Swaps in a nanobody against a SAM domain-containing protein

A lone tryptophan sat in a loop of the target, a SAM domain-containing protein from jawed vertebrates, at an otherwise mostly helical binding site. The binder was a nanobody. All structures here were modelled, and every verdict on binding is a prediction drawn from those models, with nothing measured.

Target sequence: GTQSKETLRQNLLLWSVADVATYISAAGFPEQAVAFRTQEIDGKSLLLMQRSDVLTGLSIRLGPALKIYERHVKMLQRTHFLDEEDDL

Starting nanobody: QVQLVETGGGLVQPGGSLKLSCAASGSIDIDYEMGWYRQAPGKQRELVATMLAPIVIKSEDSVKGRFTISRDNAKNTVYLQMNSLKPEDTAVYYCNAEHILNGKLDYWGQGTQVTVSS

Predicted complex (target, then binder):
């Protein structure tokens, strides 16, 4: 519900560098999670990343970079910036 | 179709421990916030603890320090370790999984009874 989504949005803003890396690793990209940690990507940074930051800014291979951006970074950003989506 | 199956409930003495398990089937993945809710007789269902992947999102104040939520992504299973149980913890405990963006993808288990009584 609406309250659950707001709690997630606030929690995401407080994700540490370690939290972000752990999430990327759990998503199936443990090698690429090292890059997120090395570049000190915390929750706030994750929410501000542009597509080019992920595809070219982290020195990771293009295939994984596309999957990470399209499936996960973009989804978390949409969760934070978009209120209450009933349909996708 | 997604199914959530809770196990591990039962009768326990005050101060005791129980570990609940919730096995998820179907298309649940790391982008589902998973967790535990409970409903005591005559009360509304309340959140106990939820997590997204290995990161705890929220834990109800009255259970902090006593209950620990965890998740095994390989088994697609979420757990609730309940320690120092009190009679006030008596309730039906429900597993929930809700997609972080699409709230219509919201699934509940059938519940498992936890009874704390001497």
């Amino acid at each position: 519900g609406t309250q659950s989504k707001e709690t997630l949005r606030q929690n995401l803003l407080l994700w540490s560098v370690a939290d972000v890396a752990t999430y990327i690793s759990a998503a199936g990209f443990p090698e690429q999670a090292v890059a997120f940690r090395t570049q000190e990507i915390d929750g706030k940074s994750l929410l501000l990343m542009q597509r080019s930051d992920v595809l070219t800014g982290l020195s990771i291979r293009l295939g994984p970079a596309l999957k990470i951006y399209e499936r996960h970074v973009k989804m978390l950003q949409r969760t934070h910036f978009l209120d209450e989506e009933d349909d996708l | 179709q997604v199914q959530l199956v809770e196990t591990g409930g039962g009768l326990v003495q005050p101060g005791g421990s129980l570990k609940l398990s919730c096995a998820a089937s179907g298309s649940i993945d790391i982008d589902y916030e998973m967790g535990w809710y409970r409903q005591a007789p005559g009360k509304q269902r309340e959140l106990v603890a939820t997590m997204l992947a290995p990161i705890v999102i929220k834990s109800e104040d009255s259970v902090k320090g006593r209950f620990t939520i965890s998740r095994d992504n390989a088994k697609n299973t979420v757990y609730l370790q309940m320690n120092s149980l009190k009679p006030e913890d008596t309730a039906v405990y429900y597993c929930n999984a809700e997609h972080i963006l699409n709230g219509k993808l919201d699934y509940w288990g059938q519940g498992t009874q936890v009874t704390v009584s001497s």

Numbering runs sequentially along each chain, with no antibody scheme. At the start, the nanobody's CDR2 covered that tryptophan, target W15, CDR1 met the helix carrying target Y23, and CDR3 ran past target K5, L8 and M75. Each design made swaps in the best nanobody so far, the incumbent.

The first design was I100F/L101Y/G103T/K104N, all in CDR3. I100 had rested on target L8 and M75, L101 on M75, R78 and L88, and K104 on D86, while G103 grazed K5. Were these swaps adopted, the target was predicted to be held far more weakly. No reliable pose emerged. Two aromatic rings may have crowded the surface around target M75, though no swap could be blamed individually.

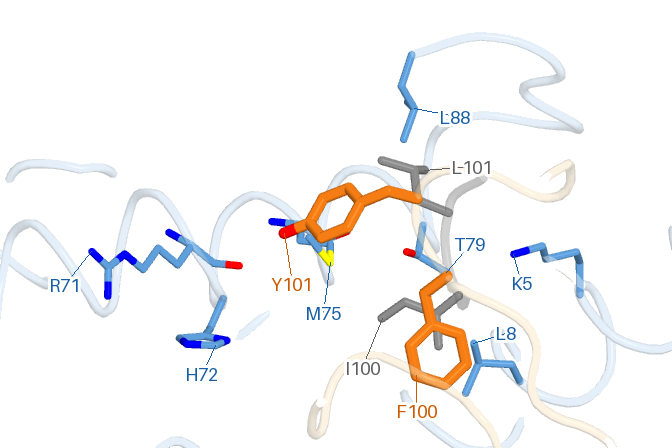
L101Y and I100F laid onto the earlier pose near target L8 and M75, with old side chains gray, new ones orange and target residues blue. The close-ups each come from a single predicted structure, whose polar contacts are dashed; the text follows the consensus of the predictions, so the two can differ.

Next came I30Q/D31N/L52I/V56D. In CDR1, I30 had lain on target Y23, A26 and A27, and D31 had hydrogen-bonded to Y23 and H72 while touching M75. In CDR2, L52 covered target W15 and Y23, and V56 brushed N11. The set probably left the nanobody binding far less tightly. The model could not place it, perhaps because polar groups had replaced hydrophobic ones.

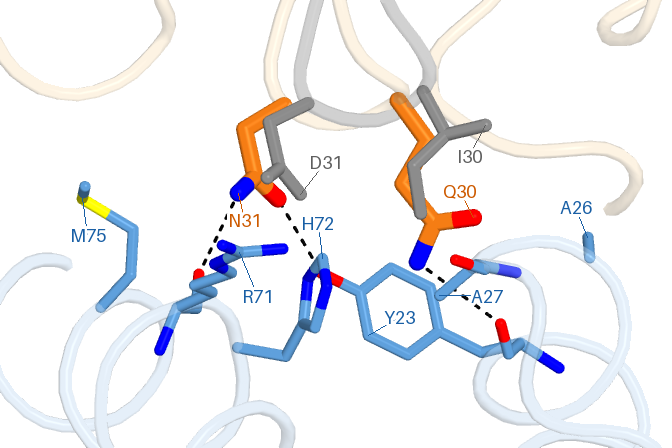
I30Q and D31N beside target Y23, A26, A27 and H72.

D31N was then tried alone, neutralizing that partner of target Y23, H72 and M75. Its predicted binding surpassed the incumbent's, and it was kept. N31 retained M75 but dropped the hydrogen bonds, while binder P54 gained target Y23 and A26. A neutral amide may have been cheaper to bury than a carboxylate.

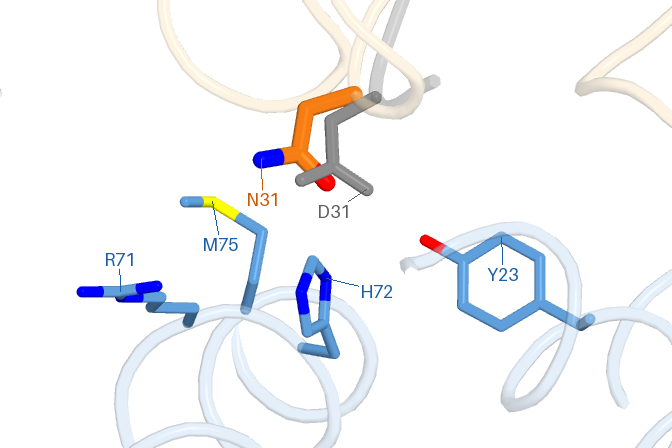
D31N among target Y23, R71, H72 and M75.

I30M/L52H/I57H/I100N touched all three loops. I30 had lain on target Y23, A26 and A27, L52 on W15 and Y23, I57 on T7, L8 and N11, and I100 on L8 and M75. With these swaps, a far weaker hold was expected. There was no trustworthy pose, plausibly because histidine and asparagine suited those greasy surfaces poorly.

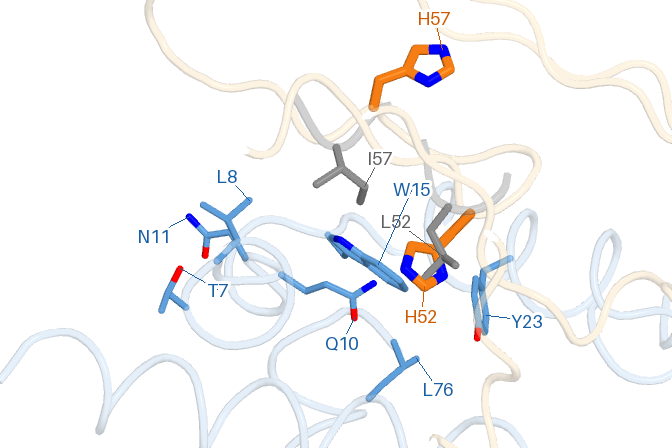
I57H and L52H near target L8, N11, W15 and Y23.

I100V shortened the CDR3 residue on target L8 and M75, whose backbone bonded to K5 and T79. It probably left binding far weaker. Valine still reached L8 and M75, but the backbone bonds vanished and binder P54 left target Y23. Isoleucine's extra carbon may have seated the loop properly.

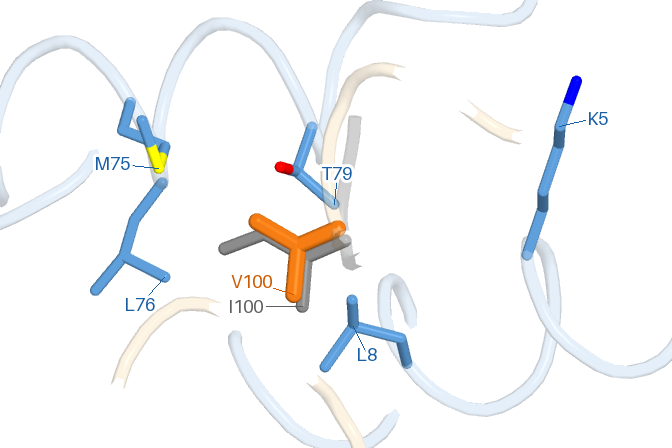
I100V among target K5, L8, M75 and T79.

I55V made the same trim in CDR2, over target W15 and D19. Its computed binding trailed the incumbent's. Valine kept both partners, but binder P54 lost target A26, and I100 traded its backbone bond to target T79 for packing. The shorter side chain presumably covered the tryptophan less fully.

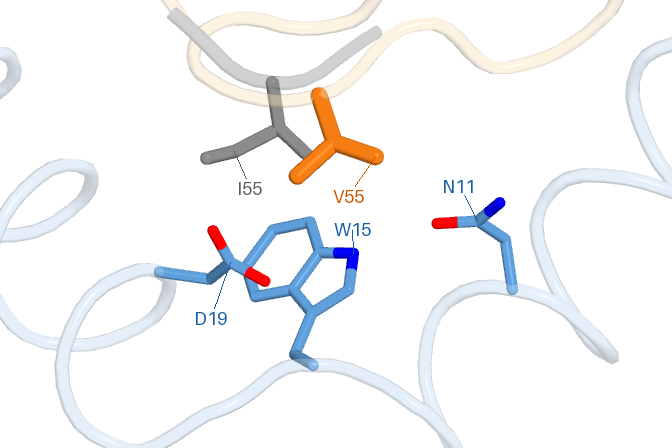
I55V beside target N11, W15 and D19.

L101S put a small hydroxyl where leucine had packed against target M75, R78 and E85, its backbone bonded to K5. The predicted hold was weaker. Serine touched only M75, and although binder N31 gained a hydrogen bond to target H72, I100 lost its bond to K5. Serine was likely too short to reach R78.

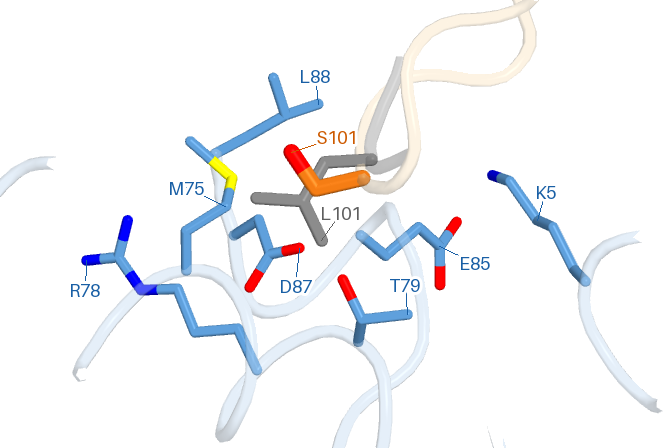
L101S near target K5, M75, R78 and E85.

L101F instead enlarged that leucine on target M75, R78 and E85. This probably loosened binding. The ring lay on M75, L76 and T79, away from R78, and binder P54 lost target Y23 and A26. Accommodating it seemed to shift the nanobody.

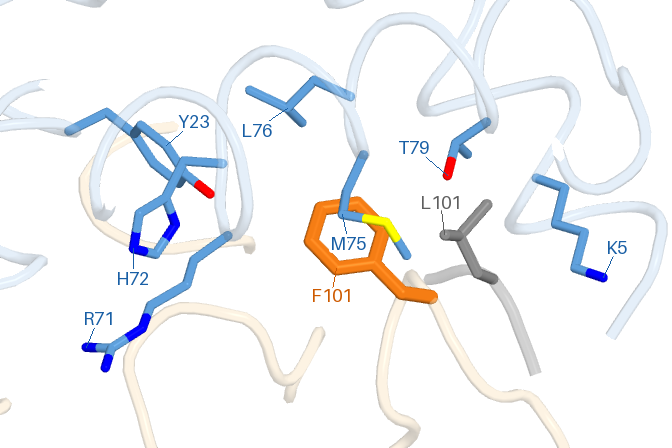
L101F near target M75, L76 and T79.

E98T replaced a CDR3 glutamate hydrogen-bonded to the backbone of target G1. Modelled binding surpassed the incumbent's, and the swap was carried forward with D31N. T98 made no lasting contact, and binder I100 lost its backbone bond to target K5, so the contacts did not explain the gain.

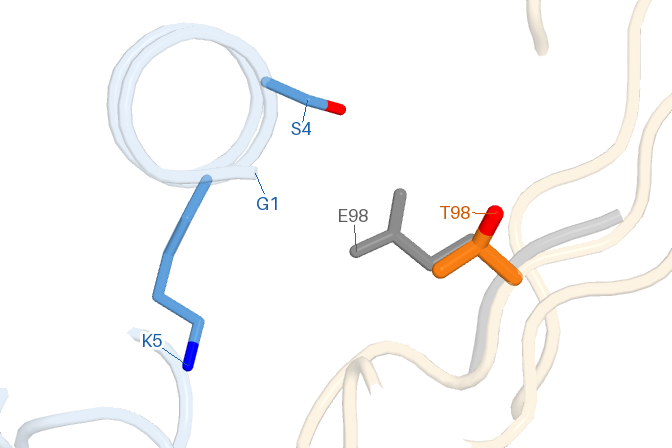
E98T near target G1, S4 and K5.

I55V returned on this background, where isoleucine still covered target W15 and D19. If it were adopted, a weaker hold was expected. Both partners remained, but binder P54 lost target A26 and I57 lost its backbone bond to target N11. The repeat suggested that isoleucine's length helped position CDR2.

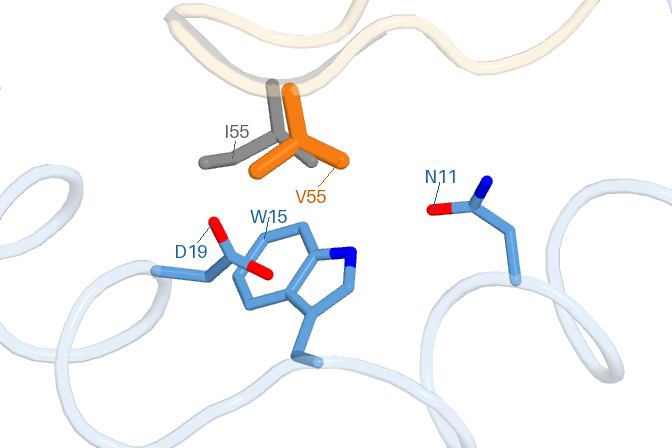
I55V against target W15 and D19, with N11 nearby.

P54R/I55E/I100V/L101I followed. P54 had sat on target T22, Y23 and A26, I55 on W15 and D19, I100 on L8 and M75, and L101 on M75, R78 and E85. Binding was probably far weaker, and no convincing pose formed. I100V had already been costly alone, and a glutamate beside target D19 may have added repulsion.

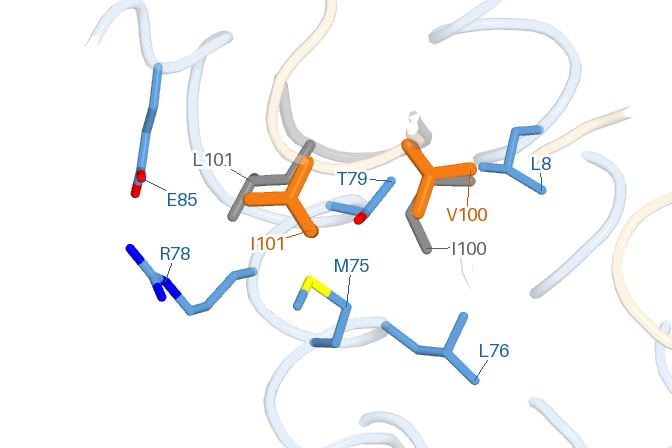
L101I and I100V laid onto the earlier pose near target L8, M75 and R78.

In N31F/I55V/T98E/G103S, N31 had grazed target Y23, R71, H72 and M75, I55 had covered W15 and D19, T98 lacked a steady partner, and G103 had a backbone bond to E84. Predicted binding fell far behind the incumbent's, with no dependable pose. The set included the unfavorable I55V and undid E98T, which obscured the part played by the other swaps.

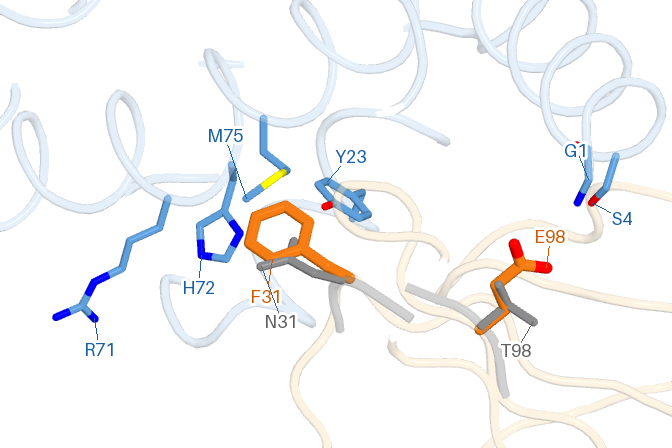
N31F and T98E laid onto the earlier pose near target G1, Y23, H72 and M75.

P54F replaced the CDR2 proline on target T22, Y23 and A26. The target was expected to be held more weakly. Phenylalanine kept T22 and A26, binder A53 took over Y23, and N31 bonded to target Y23 and the R71 backbone. Binder I57 lost its bond to target N11, so reshaping this particular loop may have cost more than it gained.

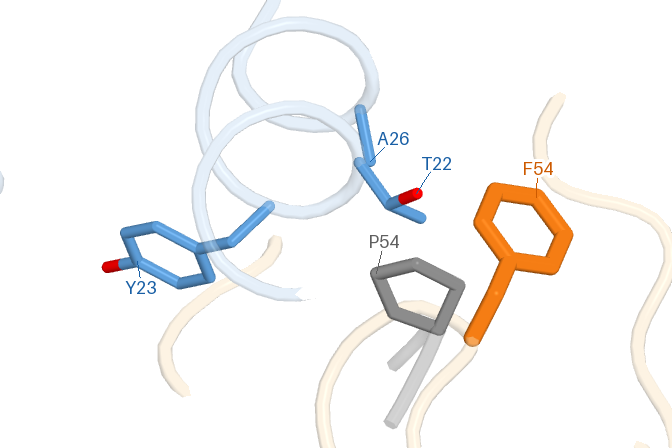
P54F over target T22, Y23 and A26.

I30Y put a phenol in place of the isoleucine on target Y23, A26 and A27. It probably left binding about as tight, and the incumbent stayed. Tyrosine moved to target H72, binder I55 gained target Y23, and H99 lost target M75. Gains and losses apparently cancelled.

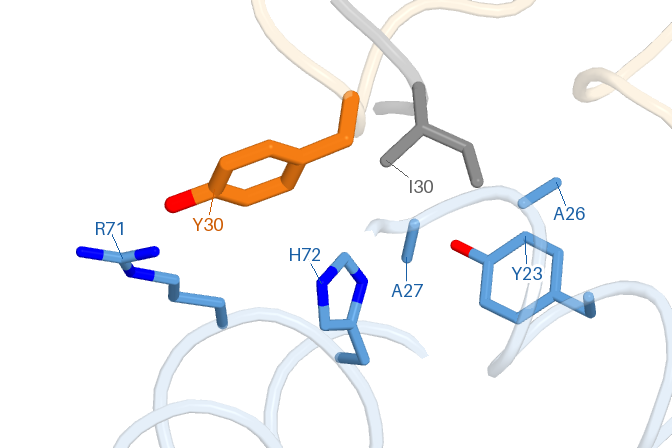
I30Y among target Y23, A26, A27 and H72.

Then came E33L/L101E/G103S/K104D. E33 in CDR1 had skimmed target S4 and L8, L101 had lain on M75, R78 and E85, G103 had bonded to E84, and K104 brushed E84 and D86. Computed binding resembled the incumbent's, and the set was not kept. L33 packed against target S4, K5 and L8, E101 kept M75 and formed a salt bridge with R78, and S103 hydrogen-bonded to K5, while D104 found no partner. Losses elsewhere, at target Y23, N11 and M75, may have offset this.

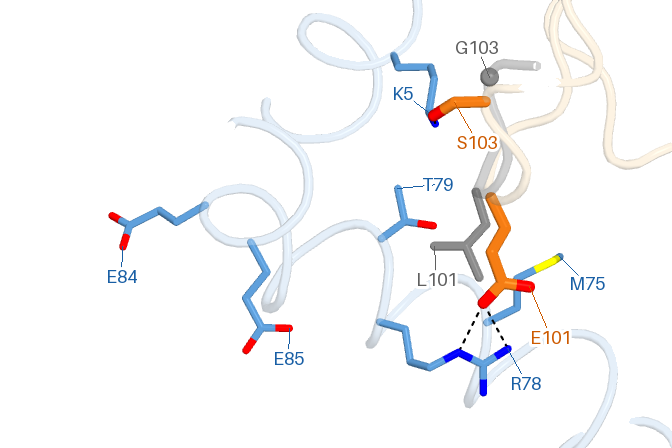
L101E and G103S near target K5, M75, R78 and E84.

N31V changed the amide that lightly touched target Y23, R71, H72 and M75. A far weaker hold was predicted, and the model found no settled pose. Valine branches near the backbone and has no side-chain hydrogen bonding, and either trait might have spoiled this partly polar spot.

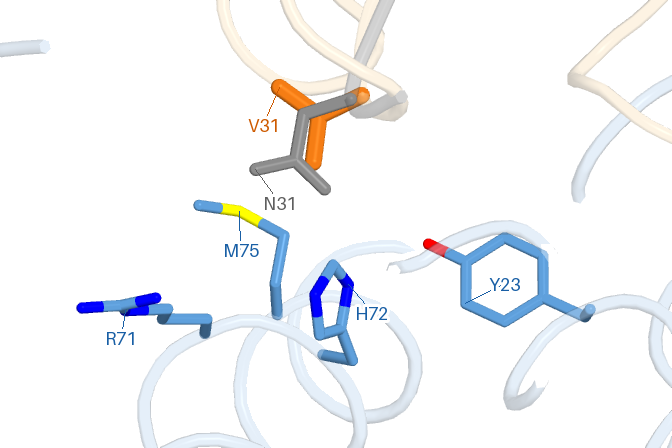
N31V among target Y23, R71, H72 and M75.

In E33L/P54F/K58T/G103S, E33 had skimmed target S4 and L8, P54 had sat on T22, Y23 and A26, K58 in CDR2 on T7, and G103 had bonded to E84. Together they probably tightened binding, and this design became the incumbent. L33 packed on target S4, K5 and L8, F54 on A26 and T58 on T7, while S103 bonded to K5. Binder N31 bonded to target Y23 and the R71 backbone, and framework L47 reached target Q3. Fuller coverage of the target's first helix was a plausible cause, but no swap earned separate credit, and P54F alone had been unfavorable.

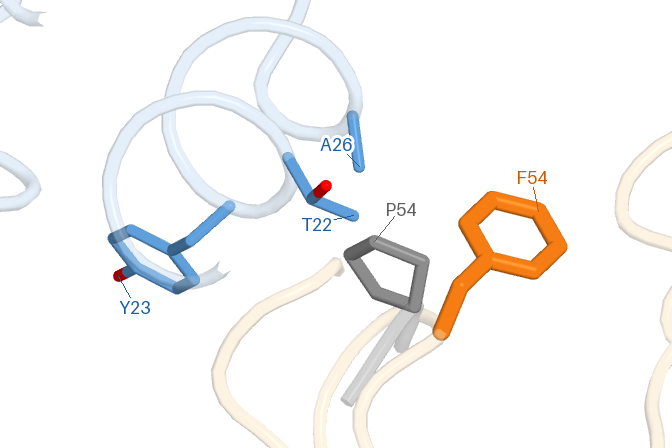
P54F near target T22, Y23 and A26.

I30Y was tried on the new incumbent, where isoleucine touched target A26 and A27. Its predicted binding trailed by a wide margin. Tyrosine stayed on those alanines, and framework Y37 and R45 gained target Q3. The contacts did not explain the drop, though F54 now also used A26 and might have left less room for another ring.

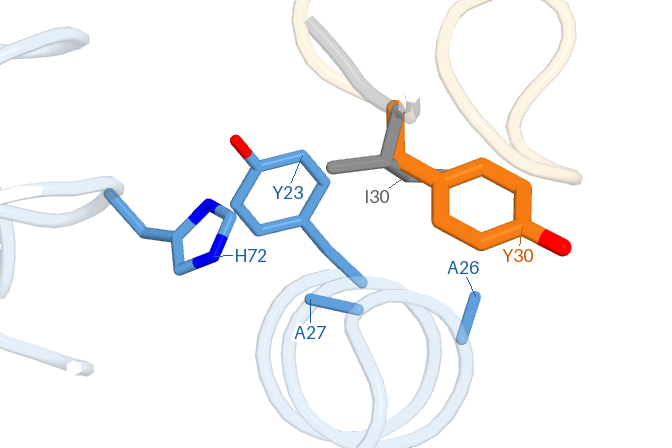
I30Y near target Y23, A26, A27 and H72.

L101I rebranched the leucine that lay on target R78, its backbone bonded to K5. The target was expected to be held about equally tightly, so leucine stayed. Isoleucine preserved both contacts and added M75 and T79, suggesting that a similar aliphatic shape served equally well.

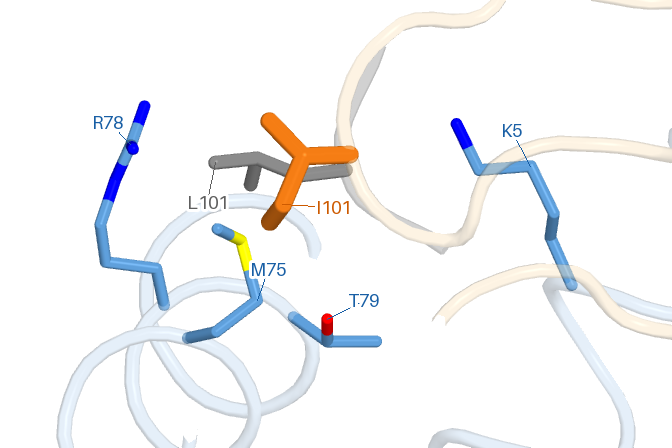
L101I among target K5, M75, R78 and T79.

The best design overall was D31N/E33L/P54F/K58T/E98T/G103S. It had a confidently modelled interface and was predicted to bind far better than the start.

Final nanobody: QVQLVETGGGLVQPGGSLKLSCAASGSIDINYLMGWYRQAPGKQRELVATMLAFIVITSEDSVKGRFTISRDNAKNTVYLQMNSLKPEDTAVYYCNATHILNSKLDYWGQGTQVTVSS

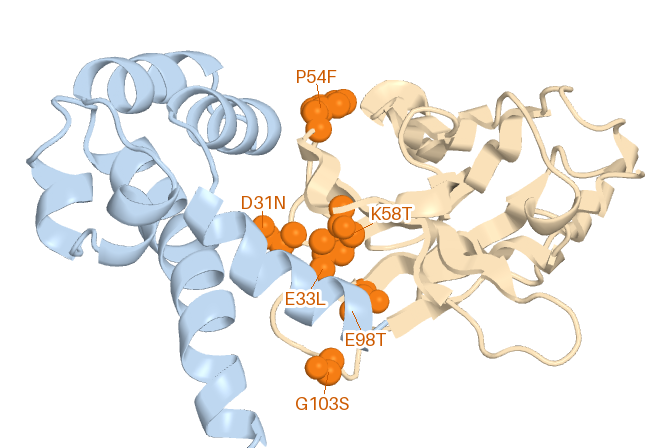
The final complex, with the target pale blue, the nanobody pale orange and side chains that differ from the start as orange spheres.

For this target, the predictions favored aliphatic side chains on the hydrophobic surface spanning target L8, W15, Y23 and M75. Binder L52, I55, I57 and I100 carried that contact, and isoleucine beat valine at both 55 and 100. Position 101 did best with leucine or isoleucine reaching target R78, while glutamate was tolerated in one combination. At 31 the models preferred a neutral amide, able to bond to target Y23 and the R71 backbone, and at 98 threonine over glutamate. L33 and S103 against target K5, F54 on A26 and T58 on T7 were supported only as a group.

The predictions argued against valine at 31, 55 or 100, serine or phenylalanine at 101, tyrosine at 30 in the final background, and making several hydrophobic contact residues polar at once. They also showed that a swap needed judging in its own background, since extra contacts did not reliably mean tighter predicted binding.